# Designing a minibinder for a bacterial GIY-YIG nuclease family protein

How can a small protein grip a surface that is both charged and greasy? This site on a bacterial GIY-YIG nuclease family protein mixes flexible lysines with nonpolar side chains and a glycine-rich loop. An 86-residue binder must cover the nonpolar parts without stranding polar groups away from water.

Target sequence: MYFVYILYSDKCNKYYIGQTESLTRRVEEHNQGKGGLFTSACIPWKLVYHESFESRQEAIKREREVKGKKSRKYIEYLIQSRSTERL

Starting binder: QDYEYDMEVPDLADRLAIEWRRKRANGEKPVLSPEERREVEEARSLARRIAAELADDPNQLYMAKVTKKIAAFFQSVLEEHARNLQ

All structures and outcomes here are computed, and none has been tested experimentally. Each mutant is made from the baseline, the best design so far, and compared with it. Mutations always refer to the binder.

## M7S/V66I

Is it true that M7S/V66I and the baseline bind about equally? No, predicted binding is far worse. In the baseline, loop residue M7 rests on the target's Y15, and V66 in helix 3 on the target's A41. The mutant has no reliable pose, so lost nonpolar surface at 7 cannot be separated from added bulk at 66.

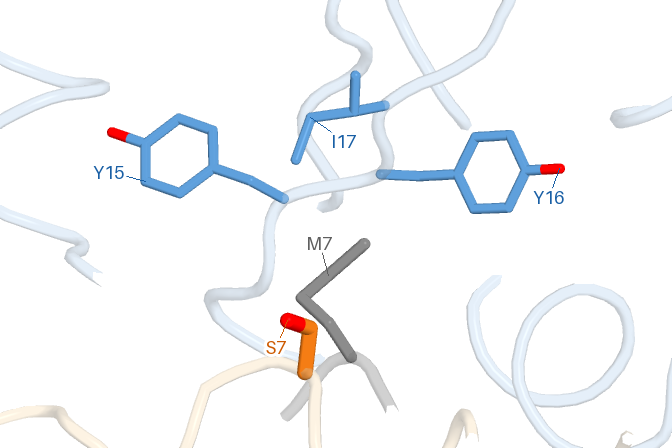
M7S near the target's Y15, Y16 and I17, with the old side chain gray, the new one orange and target residues blue. Each close-up shows one of several predicted models, with close polar atoms joined by dashes; some don't hold up in repeat predictions, and the text doesn't count them.

## M7I

Is binding preserved with M7I? Essentially, the prediction says, and the baseline stays. Isoleucine trades the target's Y15 for I17 on the same strand, suggesting that another nonpolar side chain can serve here.

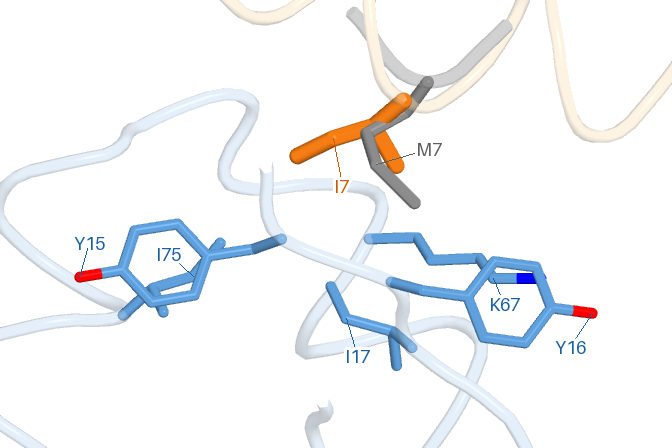
M7I near the target's Y15, Y16 and I17.

## Y62D

Does Y62D retain, exceed or fall short of baseline binding? It is predicted to fall far short. Y62, in helix 3, lies against the target's K11, C12 and A41, hydrogen-bonding to K11 and the A41 backbone. With aspartate, no dependable pose emerges. A short acid probably cannot replace the ring, even near a lysine.

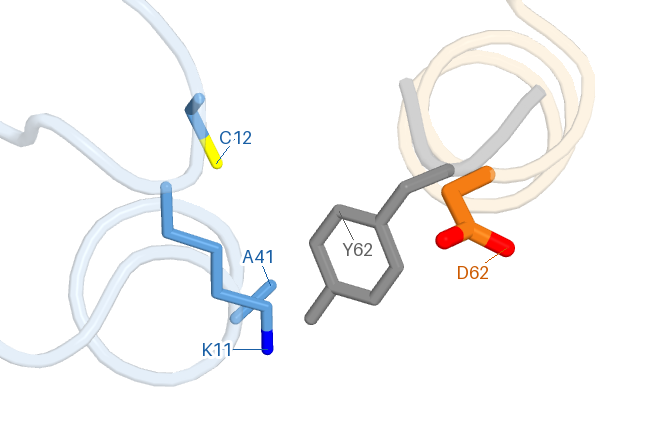
Y62D beside the target's K11, C12 and A41.

## E4D/Y62W

Would E4D/Y62W disrupt binding? No, modelled binding looks undisturbed, and the baseline stands. Shortening loop residue E4 leaves it only grazing the target's K70 and S71. Tryptophan gives up the target's C12 and the K11 hydrogen bond, but still covers K11 and bonds to the A41 backbone.

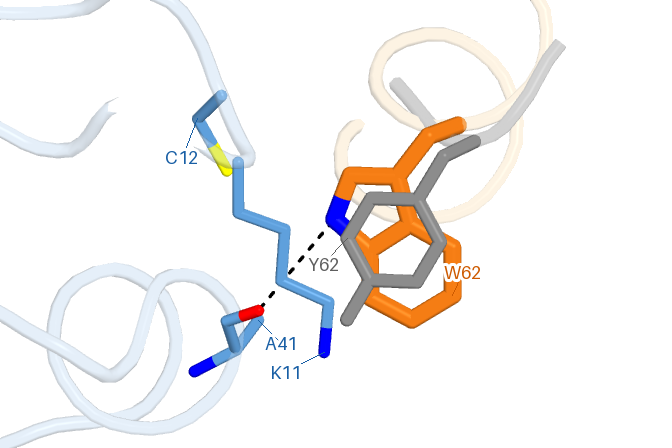
Y62W beside the target's K11, C12 and A41.

## P10V/Y62E

True or false: P10V/Y62E binds about as well as the baseline? False, it is predicted to bind worse, and its placement is uncertain. The mutations remove a helix 1 proline that sits on the target's F38 and again replace the ring at 62 with an acid. Either could contribute.

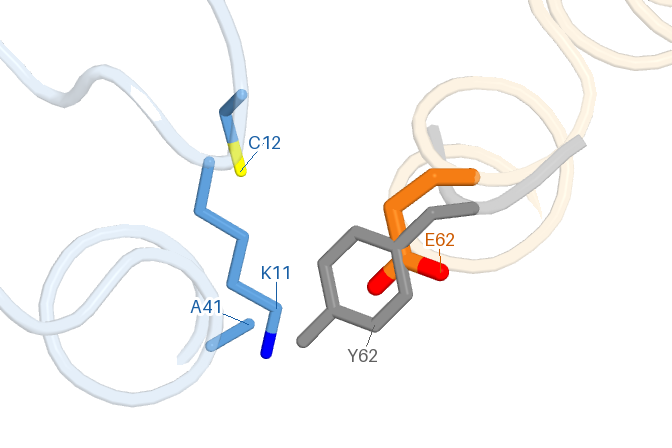
Y62E beside the target's K11, C12 and A41.

## Y3Q/Y62F

Does binding survive Y3Q/Y62F? In the model it is about level, so neither mutation is kept. Loop residue 3 loses its faint touch on the target's R72 and I75. Phenylalanine covers the target's K11 and C12 without tyrosine's hydrogen bonds, suggesting that the ring matters more than the hydroxyl. Elsewhere, the binder's Y5 gains contacts while E4 and D6 lose some.

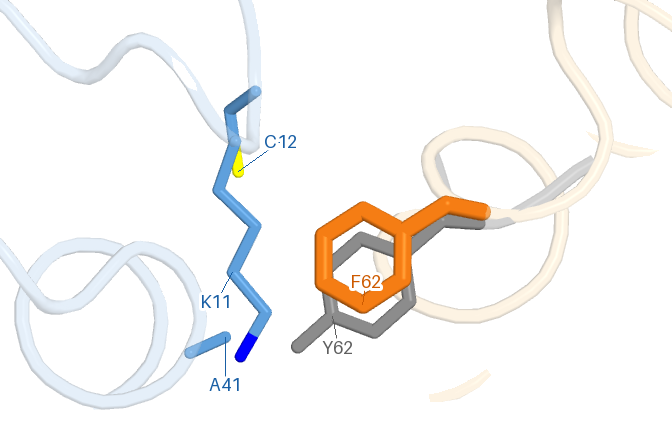
Y62F beside the target's K11, C12 and A41.

## Y3M/I70R

Where does Y3M/I70R stand against the baseline? Far below it in predicted binding, with no trustworthy pose. Y3 is peripheral, whereas I70 in helix 3 presses on the target's L37. A charge against that leucine is the likelier cause, though it is not tested alone.

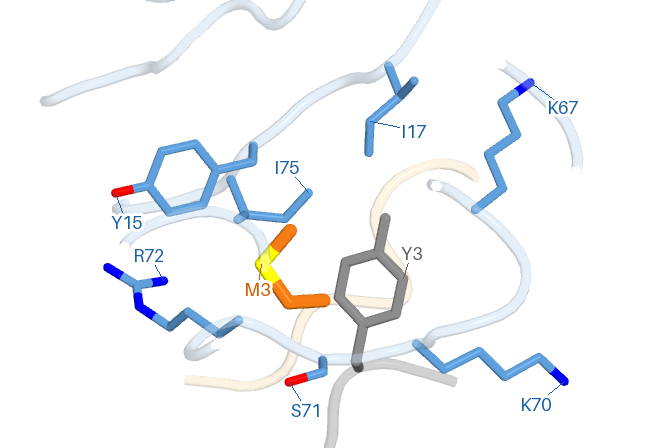
Y3M near the target's R72 and I75.

## D14G/K69L

Would D14G/K69L upset binding? Yes, severely in the prediction, which finds no convincing pose. D14, in helix 1, hydrogen-bonds to the backbone of the target's L37 and F38, while K69 in helix 3 only brushes L37. Glycine cannot make those side-chain bonds and may loosen the helix, but K69L could share the blame.

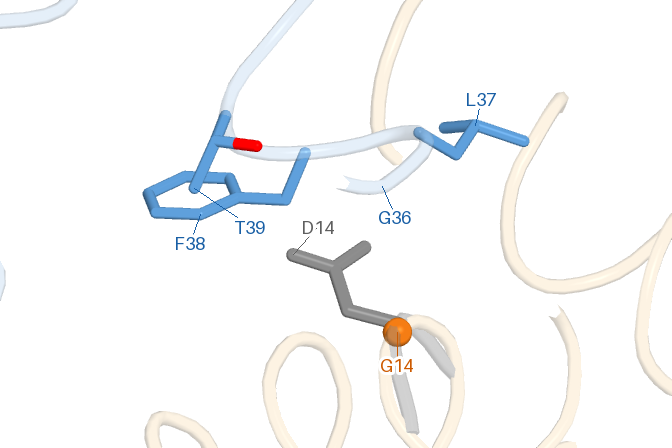
D14G laid onto the baseline pose, beside the target's G36, L37, F38 and T39.

## M63L

Do M63L and the baseline bind about equally? No, the mutant is predicted to bind far better and becomes the baseline. Leucine, in helix 3, touches the target's C12 and K14 just as methionine does, but the pose shifts. The binder's Y5 settles against the target's K14, Y15 and R72, while the binder's D6 loses its salt bridge to K14. The branched, less flexible leucine may seat the binder better.

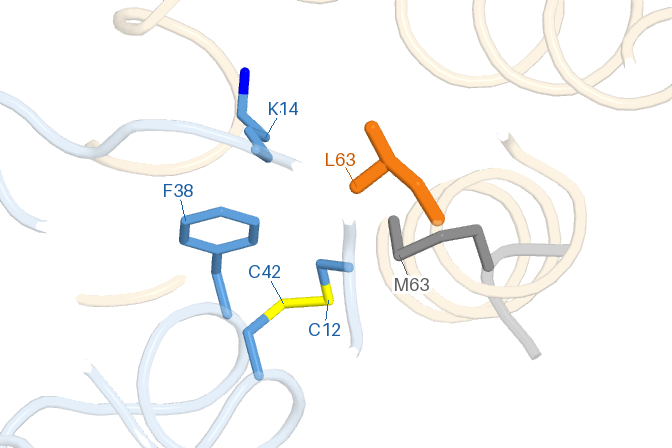
M63L near the target's C12, K14 and F38.

## A17S/T67Y

Is binding maintained with A17S/T67Y? It is predicted to improve, and both mutations carry forward. In helix 1, alanine scarcely reaches the target's L37, whereas serine lies against it and hydrogen-bonds to its backbone. In helix 3, Y67 grazes the target's K14, where threonine has no lasting contact.

The binder's D14, I18 and V66 gain contacts with the target's T39, G35 and F38 respectively, though a backbone hydrogen bond to the target's N13 is lost. Serine offers the more direct explanation, but neither mutation is isolated.

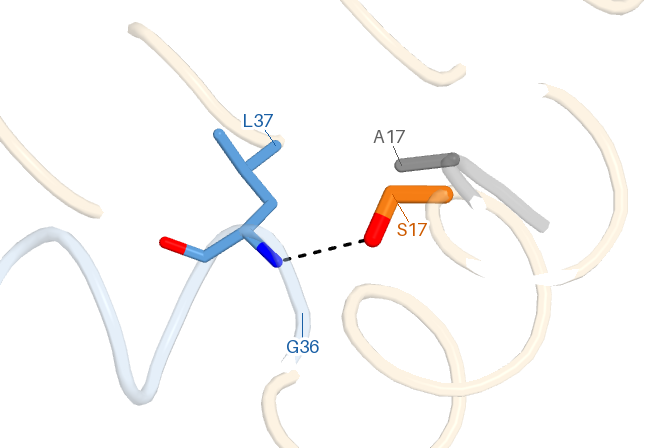
A17S beside the target's G36 and L37.

## D11E/L63M

Does D11E/L63M match, beat or trail the baseline? Its computed binding trails. Glutamate in helix 1 keeps aspartate's salt bridge to the target's K67, while methionine holds the target's C12 but lets go of K14. The binder's M7, D14 and S17 also lose contacts. This pair alone cannot show which mutation is responsible.

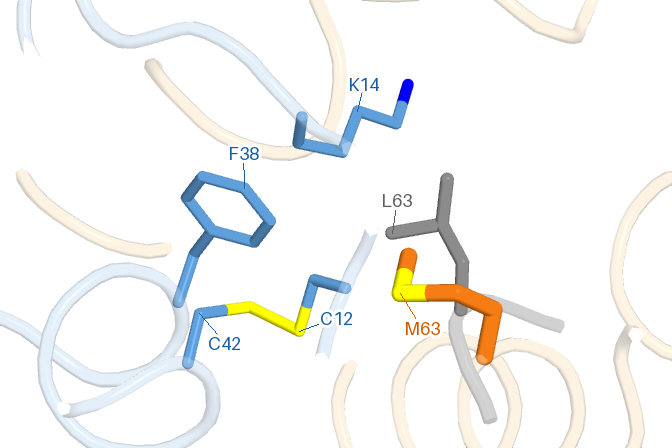
L63M near the target's C12, K14 and F38.

## D6E/L63F

Would D6E/L63F interfere with binding? Yes, predicted binding is far worse. Loop residue 6 exchanges a backbone hydrogen bond with the target's K14 for a salt bridge, and phenylalanine still meets the target's C12 and K14. However, the binder's Y5 loses the target's S71, R72 and I75. Either larger side chain might be displacing that loop.

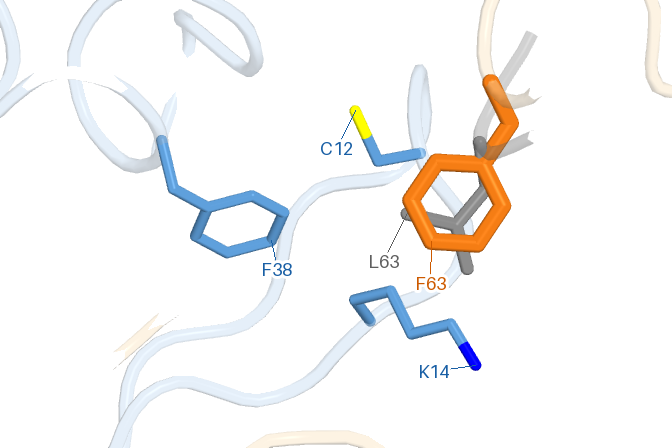
L63F near the target's C12, K14 and F38.

## D11E

Is D11E alone about equal to the baseline? No, it is expected to bind worse. The salt bridge to the target's K67 persists, with added packing, but the binder's Y5 leaves the target's R72 and the binder's D14 loses a hydrogen bond to the target's T39. The extra methylene may preserve the charge pair at the expense of fit elsewhere.

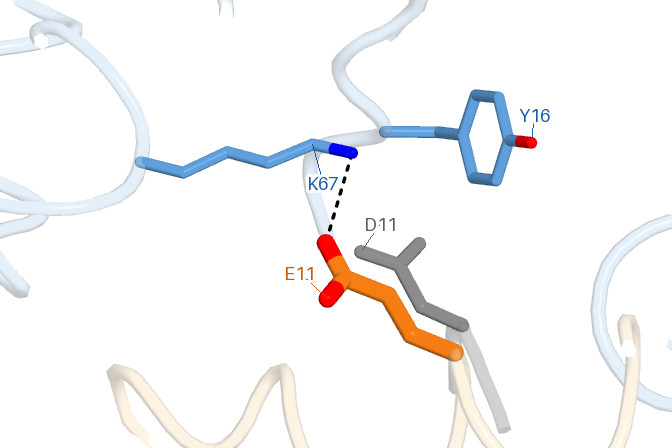
D11E beside the target's Y16 and K67.

## I18L/V66A

Is binding preserved with I18L/V66A? No, the model shows it reduced. Leucine in helix 1 covers the target's G35 and G36, as isoleucine does. Alanine gives up valine's packing on the target's F38 and A41, and the binder's Y62 loses C12 and its bond to the A41 backbone. The binder's L63 picks up F38, apparently without compensating. The contacts point toward V66A without proving it.

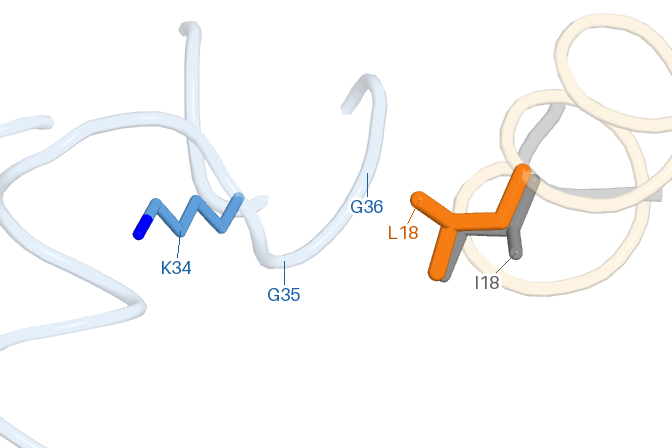
I18L beside the target's K34, G35 and G36.

## Y5D

Does Y5D retain, exceed or fall short of baseline binding? It falls short in the prediction. This loop tyrosine nestles among the target's K14, Y15, K70, S71, R72 and I75, hydrogen-bonding to the Y15 and K70 backbones. Aspartate reaches only S71 and R72, bonding to the R72 backbone, and the binder's D6, D14 and V66 also shed contacts. Despite its positive charges, this pocket seems to prefer a broad ring.

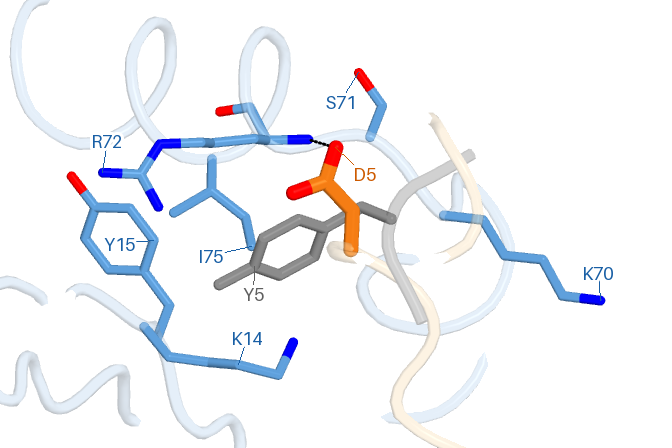
Y5D among the target's K14, Y15, K70, S71, R72 and I75.

## M7R/V66R

Would M7R/V66R disrupt binding? Yes, predicted binding drops sharply, and no pose is credible. Baseline M7 lies on the target's Y16 and K67, and V66 on the target's F38 and A41. Arginines would plausibly put positive charge beside a lysine and against a nonpolar patch, though their separate effects are unknown.

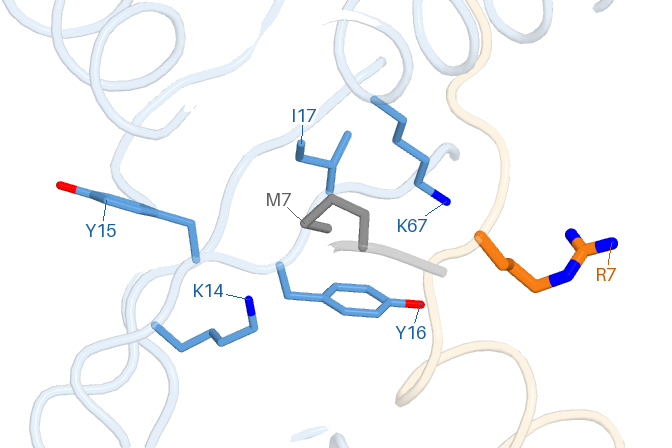
M7R laid onto the baseline pose, near the target's Y15, Y16 and K67.

## What does this target want from a binder?

The best design carries A17S/M63L/T67Y. It has a confidently modelled interface and is predicted to bind far better than the start.

Final binder: QDYEYDMEVPDLADRLSIEWRRKRANGEKPVLSPEERREVEEARSLARRIAAELADDPNQLYLAKVYKKIAAFFQSVLEEHARNLQ

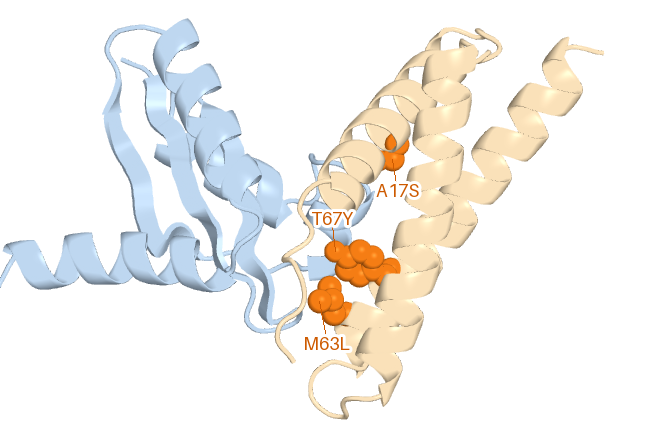
The final complex, with the target pale blue, the binder pale orange and side chains that differ from the start as orange spheres.

The predictions favor nonpolar cover from helix 3: an aromatic ring at 62 over the target's K11 and C12, leucine at 63 against C12 and K14, and valine at 66 and isoleucine at 70 on the patch formed by L37, F38 and A41. Leucine at 63 is the largest gain traced to a single mutation.

In helix 1, the favored design uses short polar side chains. D14 and S17 hydrogen-bond to the target's backbone around L37, and aspartate outperforms glutamate at 11, opposite the target's K67. In the opening loop, the models favor tyrosine at 5 and accept methionine or isoleucine at 7.

They argue against replacing the rings at 5 and 62 with acids, however inviting the nearby lysines look. On the weaker evidence of paired mutations, they also discourage arginine at 7, 66 or 70, glycine at 14, phenylalanine at 63 and alanine at 66.